# Designing a nanobody against an ankyrin repeat domain-containing protein

The target is an ankyrin repeat domain-containing protein from Gammaproteobacteria.

Target sequence, possibly a single domain: MKKDKVKVTEEVLSDEKIKRFLDYRPYDQSSVDHHILLTAYRGLNESDFEKFIGFFQAENLDISAANKNGKTLLELAQQHNASEAYVNILQQAGS

Starting nanobody, numbered sequentially rather than by an antibody scheme: QVQLQESGGGLVQAGGSLRLSCAASGSIFSIFLTGWYRQAPGKQRELLASIFAGGTTSYADSVKDRFTISRDNAKNTVYLQINSLKPEDTAVYYCNSYARIGPGRSEQYWGQGTQVTVSS

The predicted pose of the binder on its target:
């Protein structure tokens, strides 16, 4: 019998705390859209990230913003193991 | 190109208020994000408040009860109302805007800063 992996606890972030990710700023001249998006990708679970994308796009921020190497977050996420849910969110938002 | 000009700083007694202004000129329609920062001597520059093109505002926890960011699109000016001032609010206050320069690309611009000095 295969055991399900269930989180014992799951932090539920308020909309206000999720929106605080919009306040991240790069140190350098990097795209602010990409920096905000990458920081949220690293810091939010998948359900909170989906909410975040809604807030992000409502501010006319660019989900396709590239890093200094010309890579979008979607392109970076597609190369990571265990990122399928985030990839799906990014693909649906960018379509 | 975008140019930003801060004004409204000065010397004020503790408990007082000031309204800082950040007037934008140049390619102003490409601006999508404006923020107010401050930097005290020997400290890192800190973000205080932001306003996005969509109108959402946000604040650092340290100032959210005392500072208000707002925008007058007709004057291309972003304001920071700073109330209940304390000596520790003494700093140079800067505005910063991000503007689109192409698909997926942006560039940031800074004003010259305006000094706020709060006497005890």
């Amino acid at each position: 019998m295969k055991k399900d992996k269930v989180k014992v606890t799951e932090e539920v972030l308020s909309d206000e705390k999720i929106k605080r990710f919009l306040d991240y700023r790069p140190y350098d001249q990097s795209s602010v859209d990409h920096h905000i998006l990458l920081t949220a990708y690293r810091g939010l679970n998948e359900s909170d990230f989906e909410k975040f994308i809604g807030f992000f796009q409502a501010e006319n921020l660019d989900i396709s913003a590239a890093n200094k190497n010309g890579k979008t977050l979607l392109e970076l996420a597609q190369q990571h193991n265990a990122s399928e849910a985030y990839v799906n969110i990014l693909q649906q938002a960018g379509s | 190109q975008v140019q930003l000009q801060e004004s409204g700083g000065g010397l004020v007694q503790a408990g007082g208020s000031l309204r800082l202004s950040c007037a934008a000129s140049g390619s102003i329609f490409s601006i999508f994000l404006t923020g107010w920062y401050r930097q005290a001597p020997g400290k890192q520059r800190e973000l205080l408040a932001s306003i996005f093109a969509g109108g959402t505002t946000s604040y650092a926890d340290s100032v959210k009860d005392r500072f208000t960011i707002s925008r007058d699109n007709a004057k291309n000016t972003v304001y920071l109302q700073i109330n209940s001032l304390k000596p520790e609010d003494t700093a140079v206050y800067y505005c910063n805007s991000y503007a689109r320069i192409g698909p997926g690309r942006s560039e940031q611009y800074w004003g010259q800063g305006t000094q706020v000095t709060v006497s005890s």

Every structure and outcome here is a computed prediction, and none has been tested in the laboratory.

1. Q: What does Leu33→Ile/Gln108→Glu do to the starting nanobody? A: The design is predicted to bind far worse. Leu33, in CDR1, rests against target Arg25 and Val32, while Gln108, in CDR3, only grazes target Asp28 and Gln29. The variant has no reliable binding pose. Isoleucine's branching may fit poorly, or glutamate may be repelled by target Asp28, but the two effects cannot be separated here.

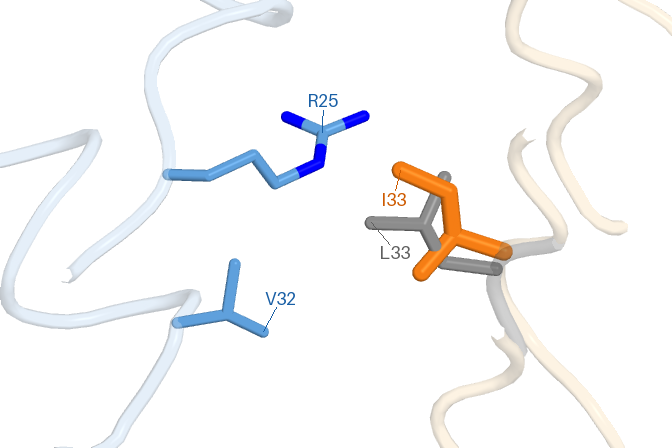
Leu33→Ile overlaid on the earlier pose, with the old side chain gray, the new one orange, and target Arg25 and Val32 blue. Throughout, dashed lines are the polar contacts of just the one model drawn; the text counts only contacts that most of the models share.

2. Q: How does Tyr98→Val/Gln108→Arg fare in CDR3? A: It ranks far worse than the start. The nanobody's Tyr98 lies against target Val32, and after the substitutions no convincing complex emerges. Valine may be too short to replace the aromatic ring, although the new charge at position 108 could also contribute.

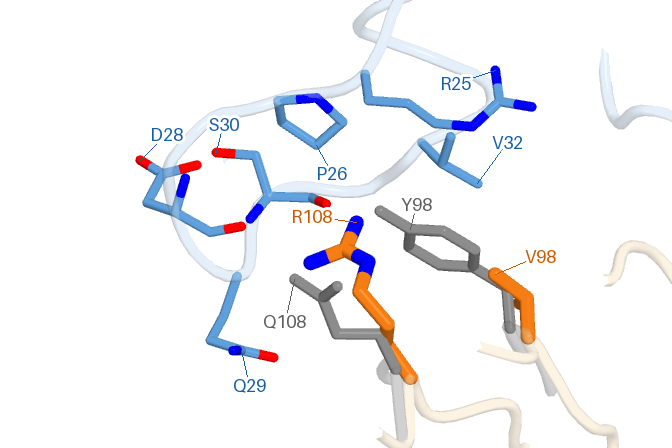
Tyr98→Val/Gln108→Arg overlaid on the earlier pose, near target Arg25, Asp28, Gln29 and Val32.

3. Q: What about Ser58→Arg/Arg100→Leu? A: The calculation strongly disfavors it. In the starting nanobody, CDR2's Ser58 hydrogen-bonds to target Asp23, and CDR3's Arg100 forms a salt bridge with target Asp33 and a hydrogen bond to the backbone of target Asn60. Leucine can make neither of Arg100's bonds. The variant cannot be placed with confidence, and either substitution could be responsible.

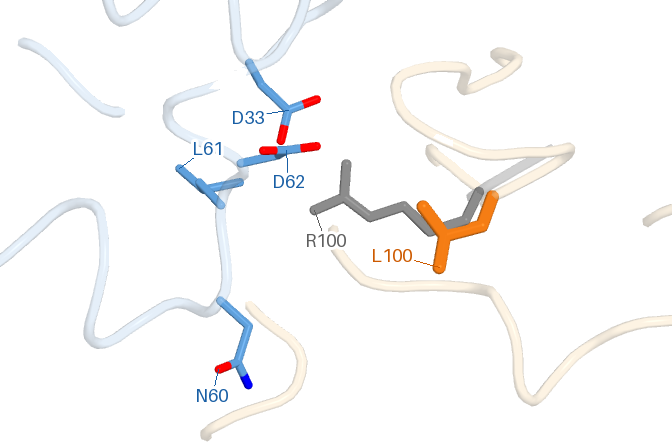
Arg100→Leu overlaid on the earlier pose, near target Asp33 and Asn60.

4. Q: What happens with Ser50→Glu? A: Binding is predicted to be much weaker. Ser50, in CDR2, hydrogen-bonds to target Arg25. Glutamate could in principle pair with that arginine, yet no dependable pose results. The site may lack room for a longer side chain, and nearby target Asp23 may repel another acid.

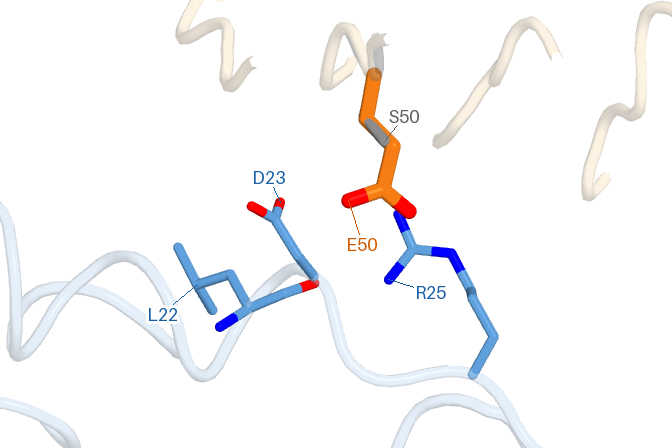
Ser50→Glu overlaid on the earlier pose, beside target Leu22, Asp23 and Arg25.

5. Q: How does Arg100→Tyr compare with the start? A: It ranks far worse. Tyrosine is large and can donate a hydrogen bond, but it offers target Asp33 no positive charge, and the nanobody's placement becomes uncertain. Since nothing else changes, this suggests that arginine's salt bridge helps anchor CDR3.

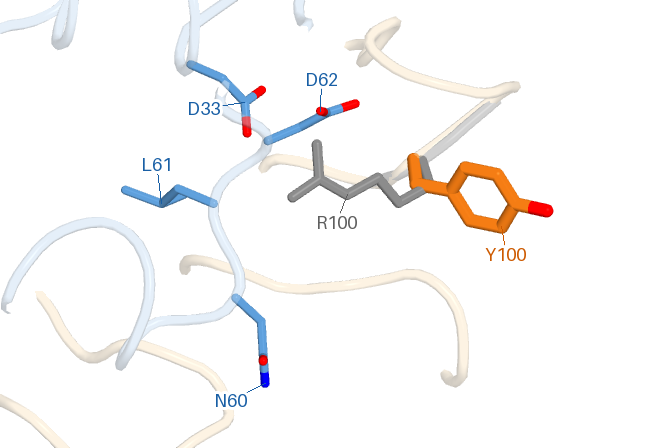
Arg100→Tyr overlaid on the earlier pose, near target Asp33 and Asn60.

6. Q: What follows from Gly55→Asn/Arg100→Asn? A: The design is predicted to bind far worse. The nanobody moves to a different pose. Its position 55, formerly brushing target Glu59, makes a backbone hydrogen bond to target Glu50, while position 100 trades its salt bridge for glancing contact with target Gln57 and Ala93. The lost charge may explain the move, though the CDR2 substitution could share the blame.

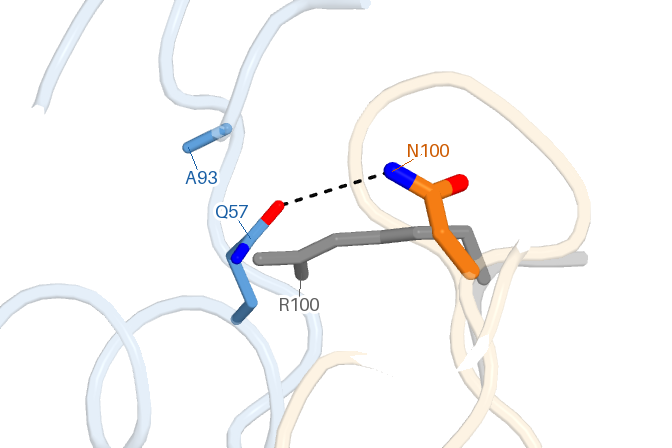
Arg100→Asn near target Gln57 and Ala93, with the old binder overlaid on the new pose.

7. Q: What does Phe52→Asn do in CDR2? A: It is heavily disfavored by the calculation. The phenylalanine ring sits against target Leu22, Glu59 and Leu61, whereas the asparagine variant finds no trustworthy pose. A small polar amide is probably a poor partner for a patch built around two leucines.

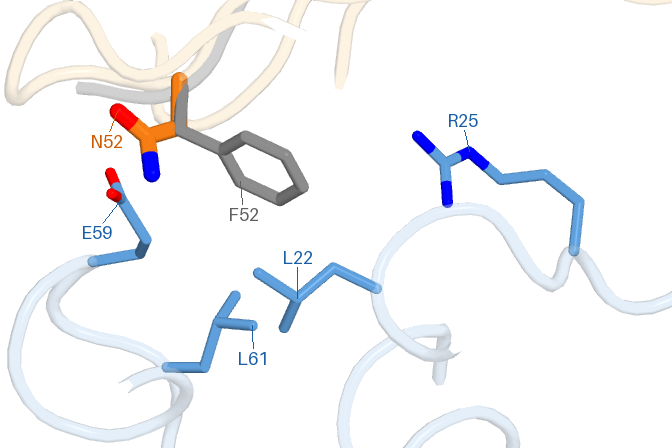
Phe52→Asn overlaid on the earlier pose, among target Leu22, Glu59 and Leu61.

8. Q: And Gly54→Asn, in the same loop? A: This design ranks far worse than the start. Gly54's backbone hydrogen-bonds to target Glu59, and with asparagine the binding mode is unresolved. Asparagine has the backbone atoms to make the same bond, so the contacts do not explain the loss.

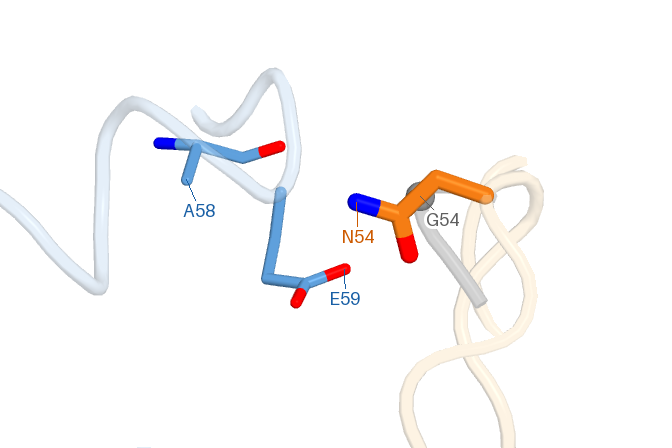
Gly54→Asn overlaid on the earlier pose, beside target Ala58 and Glu59.

9. Q: How does Leu33→Glu fare? A: It is predicted to bind much more weakly. Leucine leans on target Arg25 and Val32, and glutamate yields no credible pose despite the nearby positive charge. One possible reason is that partly burying a carboxylate beside valine costs more than the arginine can repay.

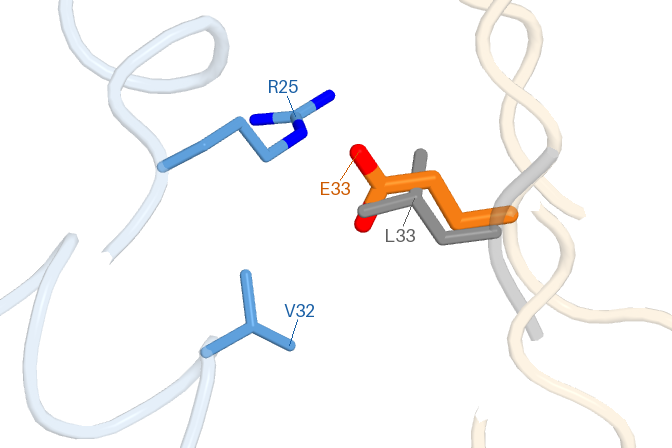
Leu33→Glu overlaid on the earlier pose, beside target Arg25 and Val32.

10. Q: What is the effect of Phe29→Ser/Gln108→Glu? A: The design ranks worse. CDR1's position 29 has no consistent target contact with either side chain, and CDR3's position 108 loses its faint contact with target Asp28 and Gln29. Repulsion between the new glutamate and that aspartate is plausible, but it is not tested in isolation.

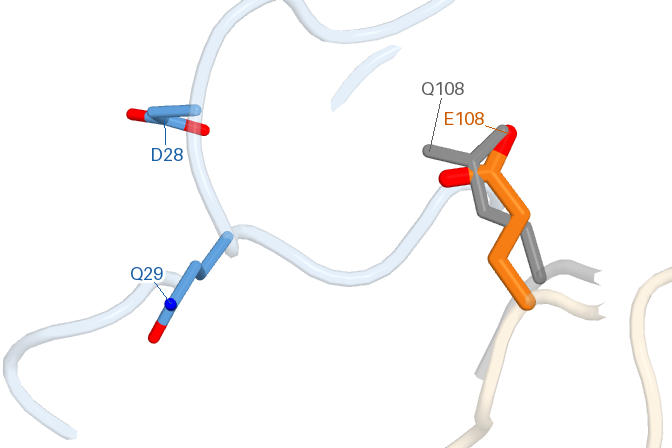
Gln108→Glu with target Asp28 and Gln29.

11. Q: What about Ser50→Asn? A: It is predicted to bind far worse. Asparagine keeps the hydrogen bond to target Arg25 and adds one to target Asp23, but the nanobody's Leu33 and framework Leu47 both lose their packing against that arginine. The larger side chain seems to disturb its neighbors, so an extra hydrogen bond need not be a net gain.

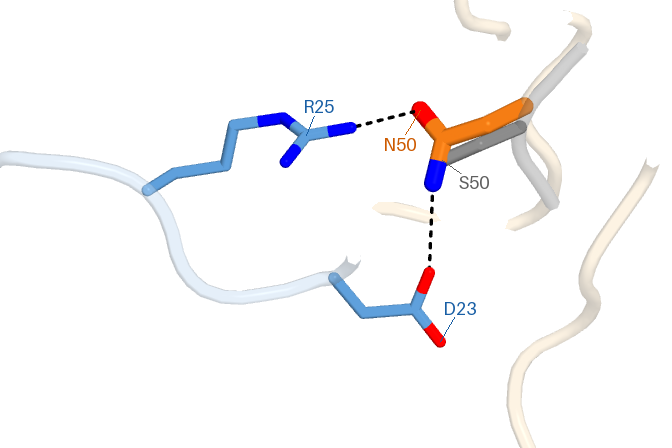
Ser50→Asn with target Asp23 and Arg25.

12. Q: What happens with Ser58→Thr? A: It ranks better than the start and becomes the running best. Threonine retains the hydrogen bond to target Asp23 and also packs against that residue, probably helped by its extra methyl group. Elsewhere in CDR2, Gly55 and Thr56 gain backbone hydrogen bonds to target Glu59, suggesting that the loop sits more snugly.

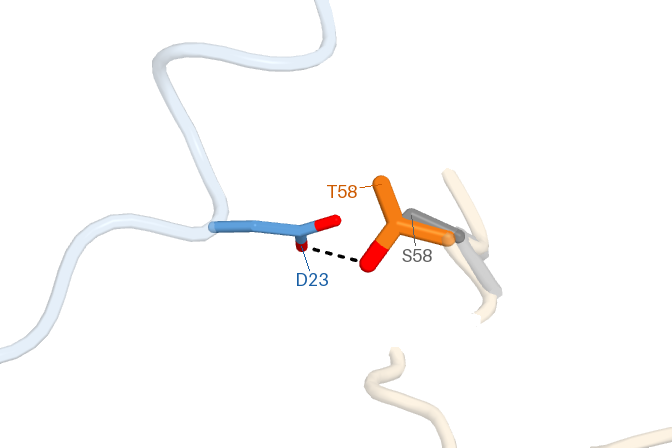
Ser58→Thr with target Asp23.

13. Q: With Thr58 carried forward, how does Phe52→Arg/Gly55→Thr fare? A: The calculation strongly disfavors it. In the running best, Phe52 covers target Leu22, Glu59 and Leu61, and Gly55's backbone bonds to that same glutamate. The variant has no well-defined pose. A charge may be unwelcome on the leucine patch, or threonine may strain a turn that suits glycine.

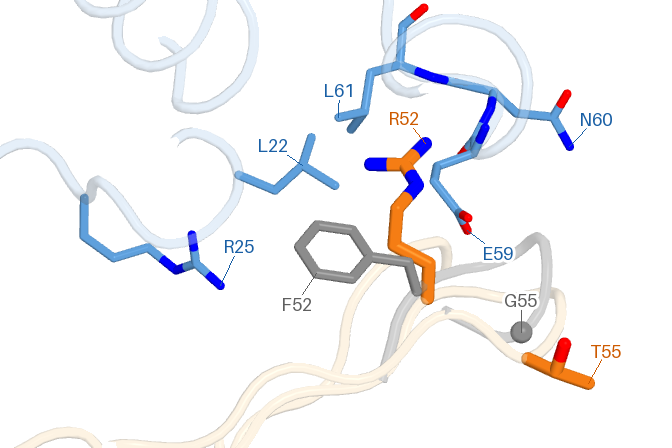
Phe52→Arg/Gly55→Thr overlaid on the earlier pose, near target Leu22, Glu59 and Leu61.

14. Q: What does Phe29→Ser do by itself? A: It is predicted to bind more tightly, and Ser29 joins Thr58 in the running best. Neither side chain contacts the target consistently, so any effect is probably indirect. The nanobody's Gly104 gains a backbone hydrogen bond to target Ser31, while its Gly55 loses the one to target Glu59. The result points to Gln108→Glu as the liability in design 10, although that design also lacks Thr58.

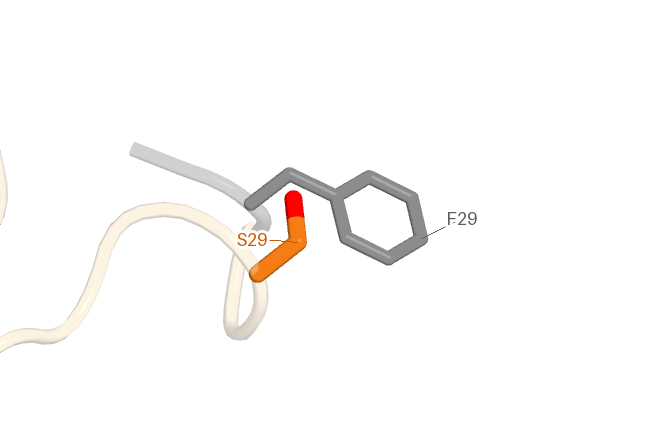
Phe29→Ser, with no target residue close enough to draw.

15. Q: How does Arg100→His compare with the running best? A: It ranks worse. The salt bridge to target Asp33 becomes a hydrogen bond. Other contacts shift both ways: for example, the nanobody's Phe32 gains packing with target Asp33, while its Tyr98 loses packing with target Arg25. Histidine, shorter and mostly neutral, appears to be only a partial stand-in for arginine.

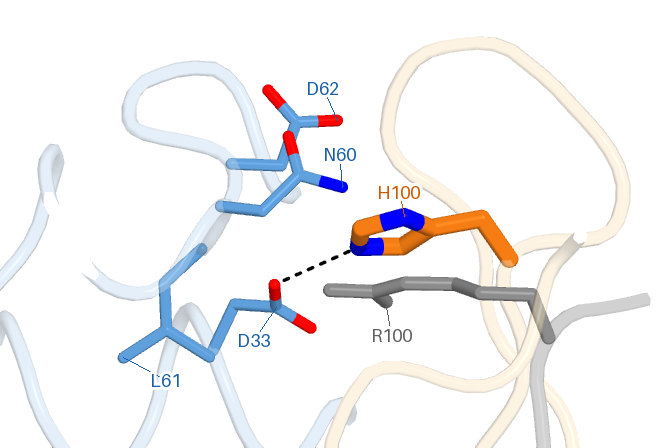
Arg100→His with target Asp33, Asn60, Leu61 and Asp62.

16. Q: What about Ser106→Ala in CDR3? A: It is predicted to bind more weakly. Serine only skims target Val32, and alanine makes no lasting contact. So small a difference does not readily explain the result, though the hydroxyl might help shape the loop.

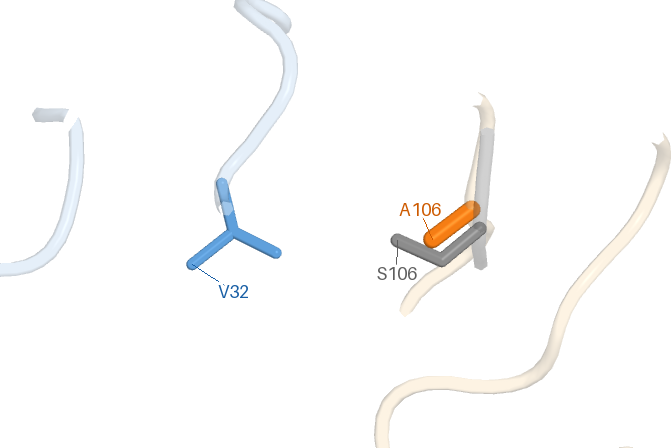
Ser106→Ala with target Val32.

17. Q: What follows from Leu33→Gln/Gly54→Lys? A: The calculation favors it, and both substitutions enter the running best. Gln33 hydrogen-bonds to target Arg25 where leucine simply packs, offering a polar partner without glutamate's charge. Lys54 keeps the backbone bond to target Glu59 and also lies against it and target Ala58. The nanobody's Ala53 and Gly55 gain backbone bonds to that glutamate, and its Ser50 switches from target Arg25 to target Asp23. In exchange, its Leu47 and Phe52 lose packing with target Arg25 and Leu61, respectively. Neither substitution can take sole credit.

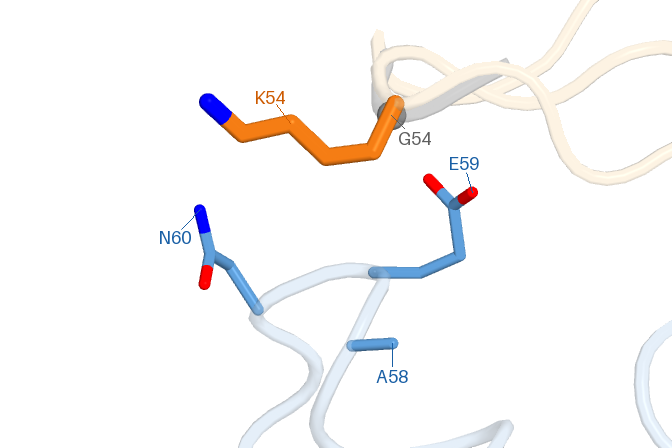
Gly54→Lys with target Ala58, Glu59 and Asn60.

18. Q: What is the effect of Lys54→Ser? A: The design is predicted to bind worse than the running best. Serine hydrogen-bonds to target Glu59 but lacks lysine's packing against target Ala58 and Glu59. The nanobody also loses the backbone bonds from its Ala53 and Gly55, along with Phe32's contact with target Val32. Lysine's long side chain, and perhaps its charge, seems to help seat CDR2 around the glutamate.

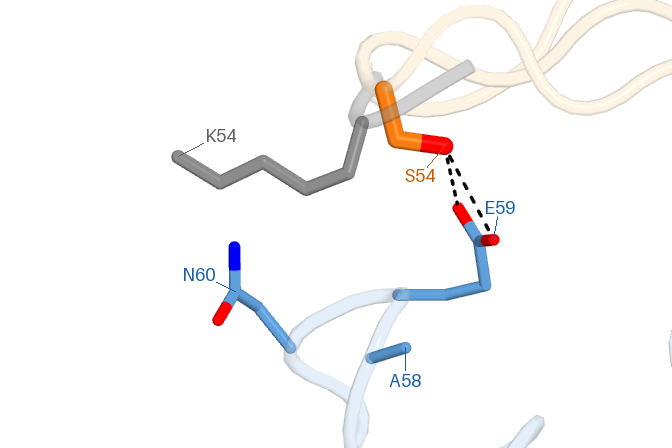
Lys54→Ser with target Ala58, Glu59 and Asn60.

19. Q: How does Tyr59→Phe fare in CDR2? A: It ranks about the same, and the running best keeps tyrosine. Either ring makes only marginal contact with target Arg20, so the hydroxyl appears to matter little. A salt bridge between framework Asp61 and target Lys17 disappears without an evident penalty.

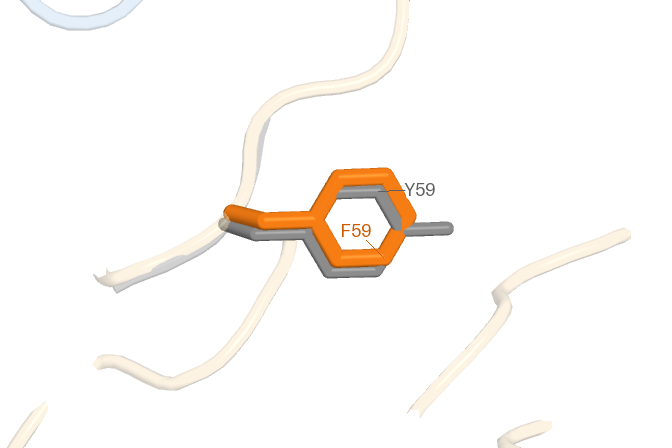
Tyr59→Phe, with no target residue near enough to show.

The best design overall is design 17, which carries Phe29→Ser/Leu33→Gln/Gly54→Lys/Ser58→Thr. It ranks far better than the start, and its interface is predicted with confidence.

Final sequence: QVQLQESGGGLVQAGGSLRLSCAASGSISSIFQTGWYRQAPGKQRELLASIFAKGTTTYADSVKDRFTISRDNAKNTVYLQINSLKPEDTAVYYCNSYARIGPGRSEQYWGQGTQVTVSS

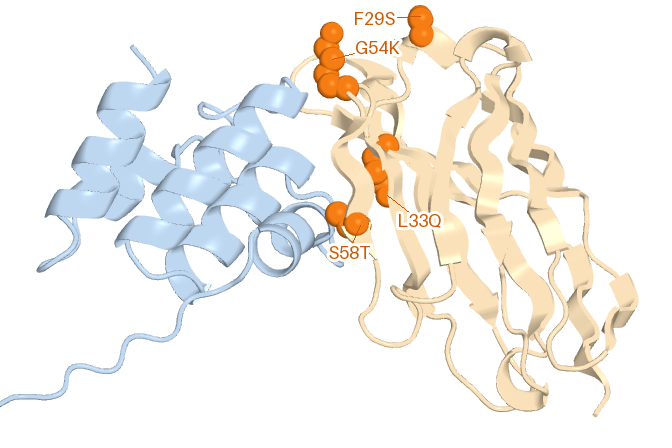
The final complex, with the target pale blue, the binder pale orange and the side chains that differ from the start as orange spheres.

For this target, the predictions favor a CDR2 that surrounds target Glu59 with backbone hydrogen bonds from nanobody positions 53 to 56. Within that loop they prefer a hydrophobic ring at 52 against target Leu22, lysine over serine at 54, a small serine at 50, and threonine at 58 to both bond with and pack against target Asp23.

Elsewhere on the nanobody, they favor arginine at 100 to pair with target Asp33, and serine over phenylalanine at 29, away from the interface. The best model also has a neutral Gln33 bonded to target Arg25, aromatic Phe32 and Tyr98 against target Val32, and framework Asp61 paired with target Lys17 and Arg20.

The predictions argue against removing the nanobody's positive charge at 100, enlarging 50, making 52 polar, or placing glutamate at 33, asparagine at 54 or alanine at 106. Glutamate at 108 is probably also best avoided. A nearby opposite charge or an added hydrogen bond is not enough here, since each substitution is best judged together with what happens to its neighbors.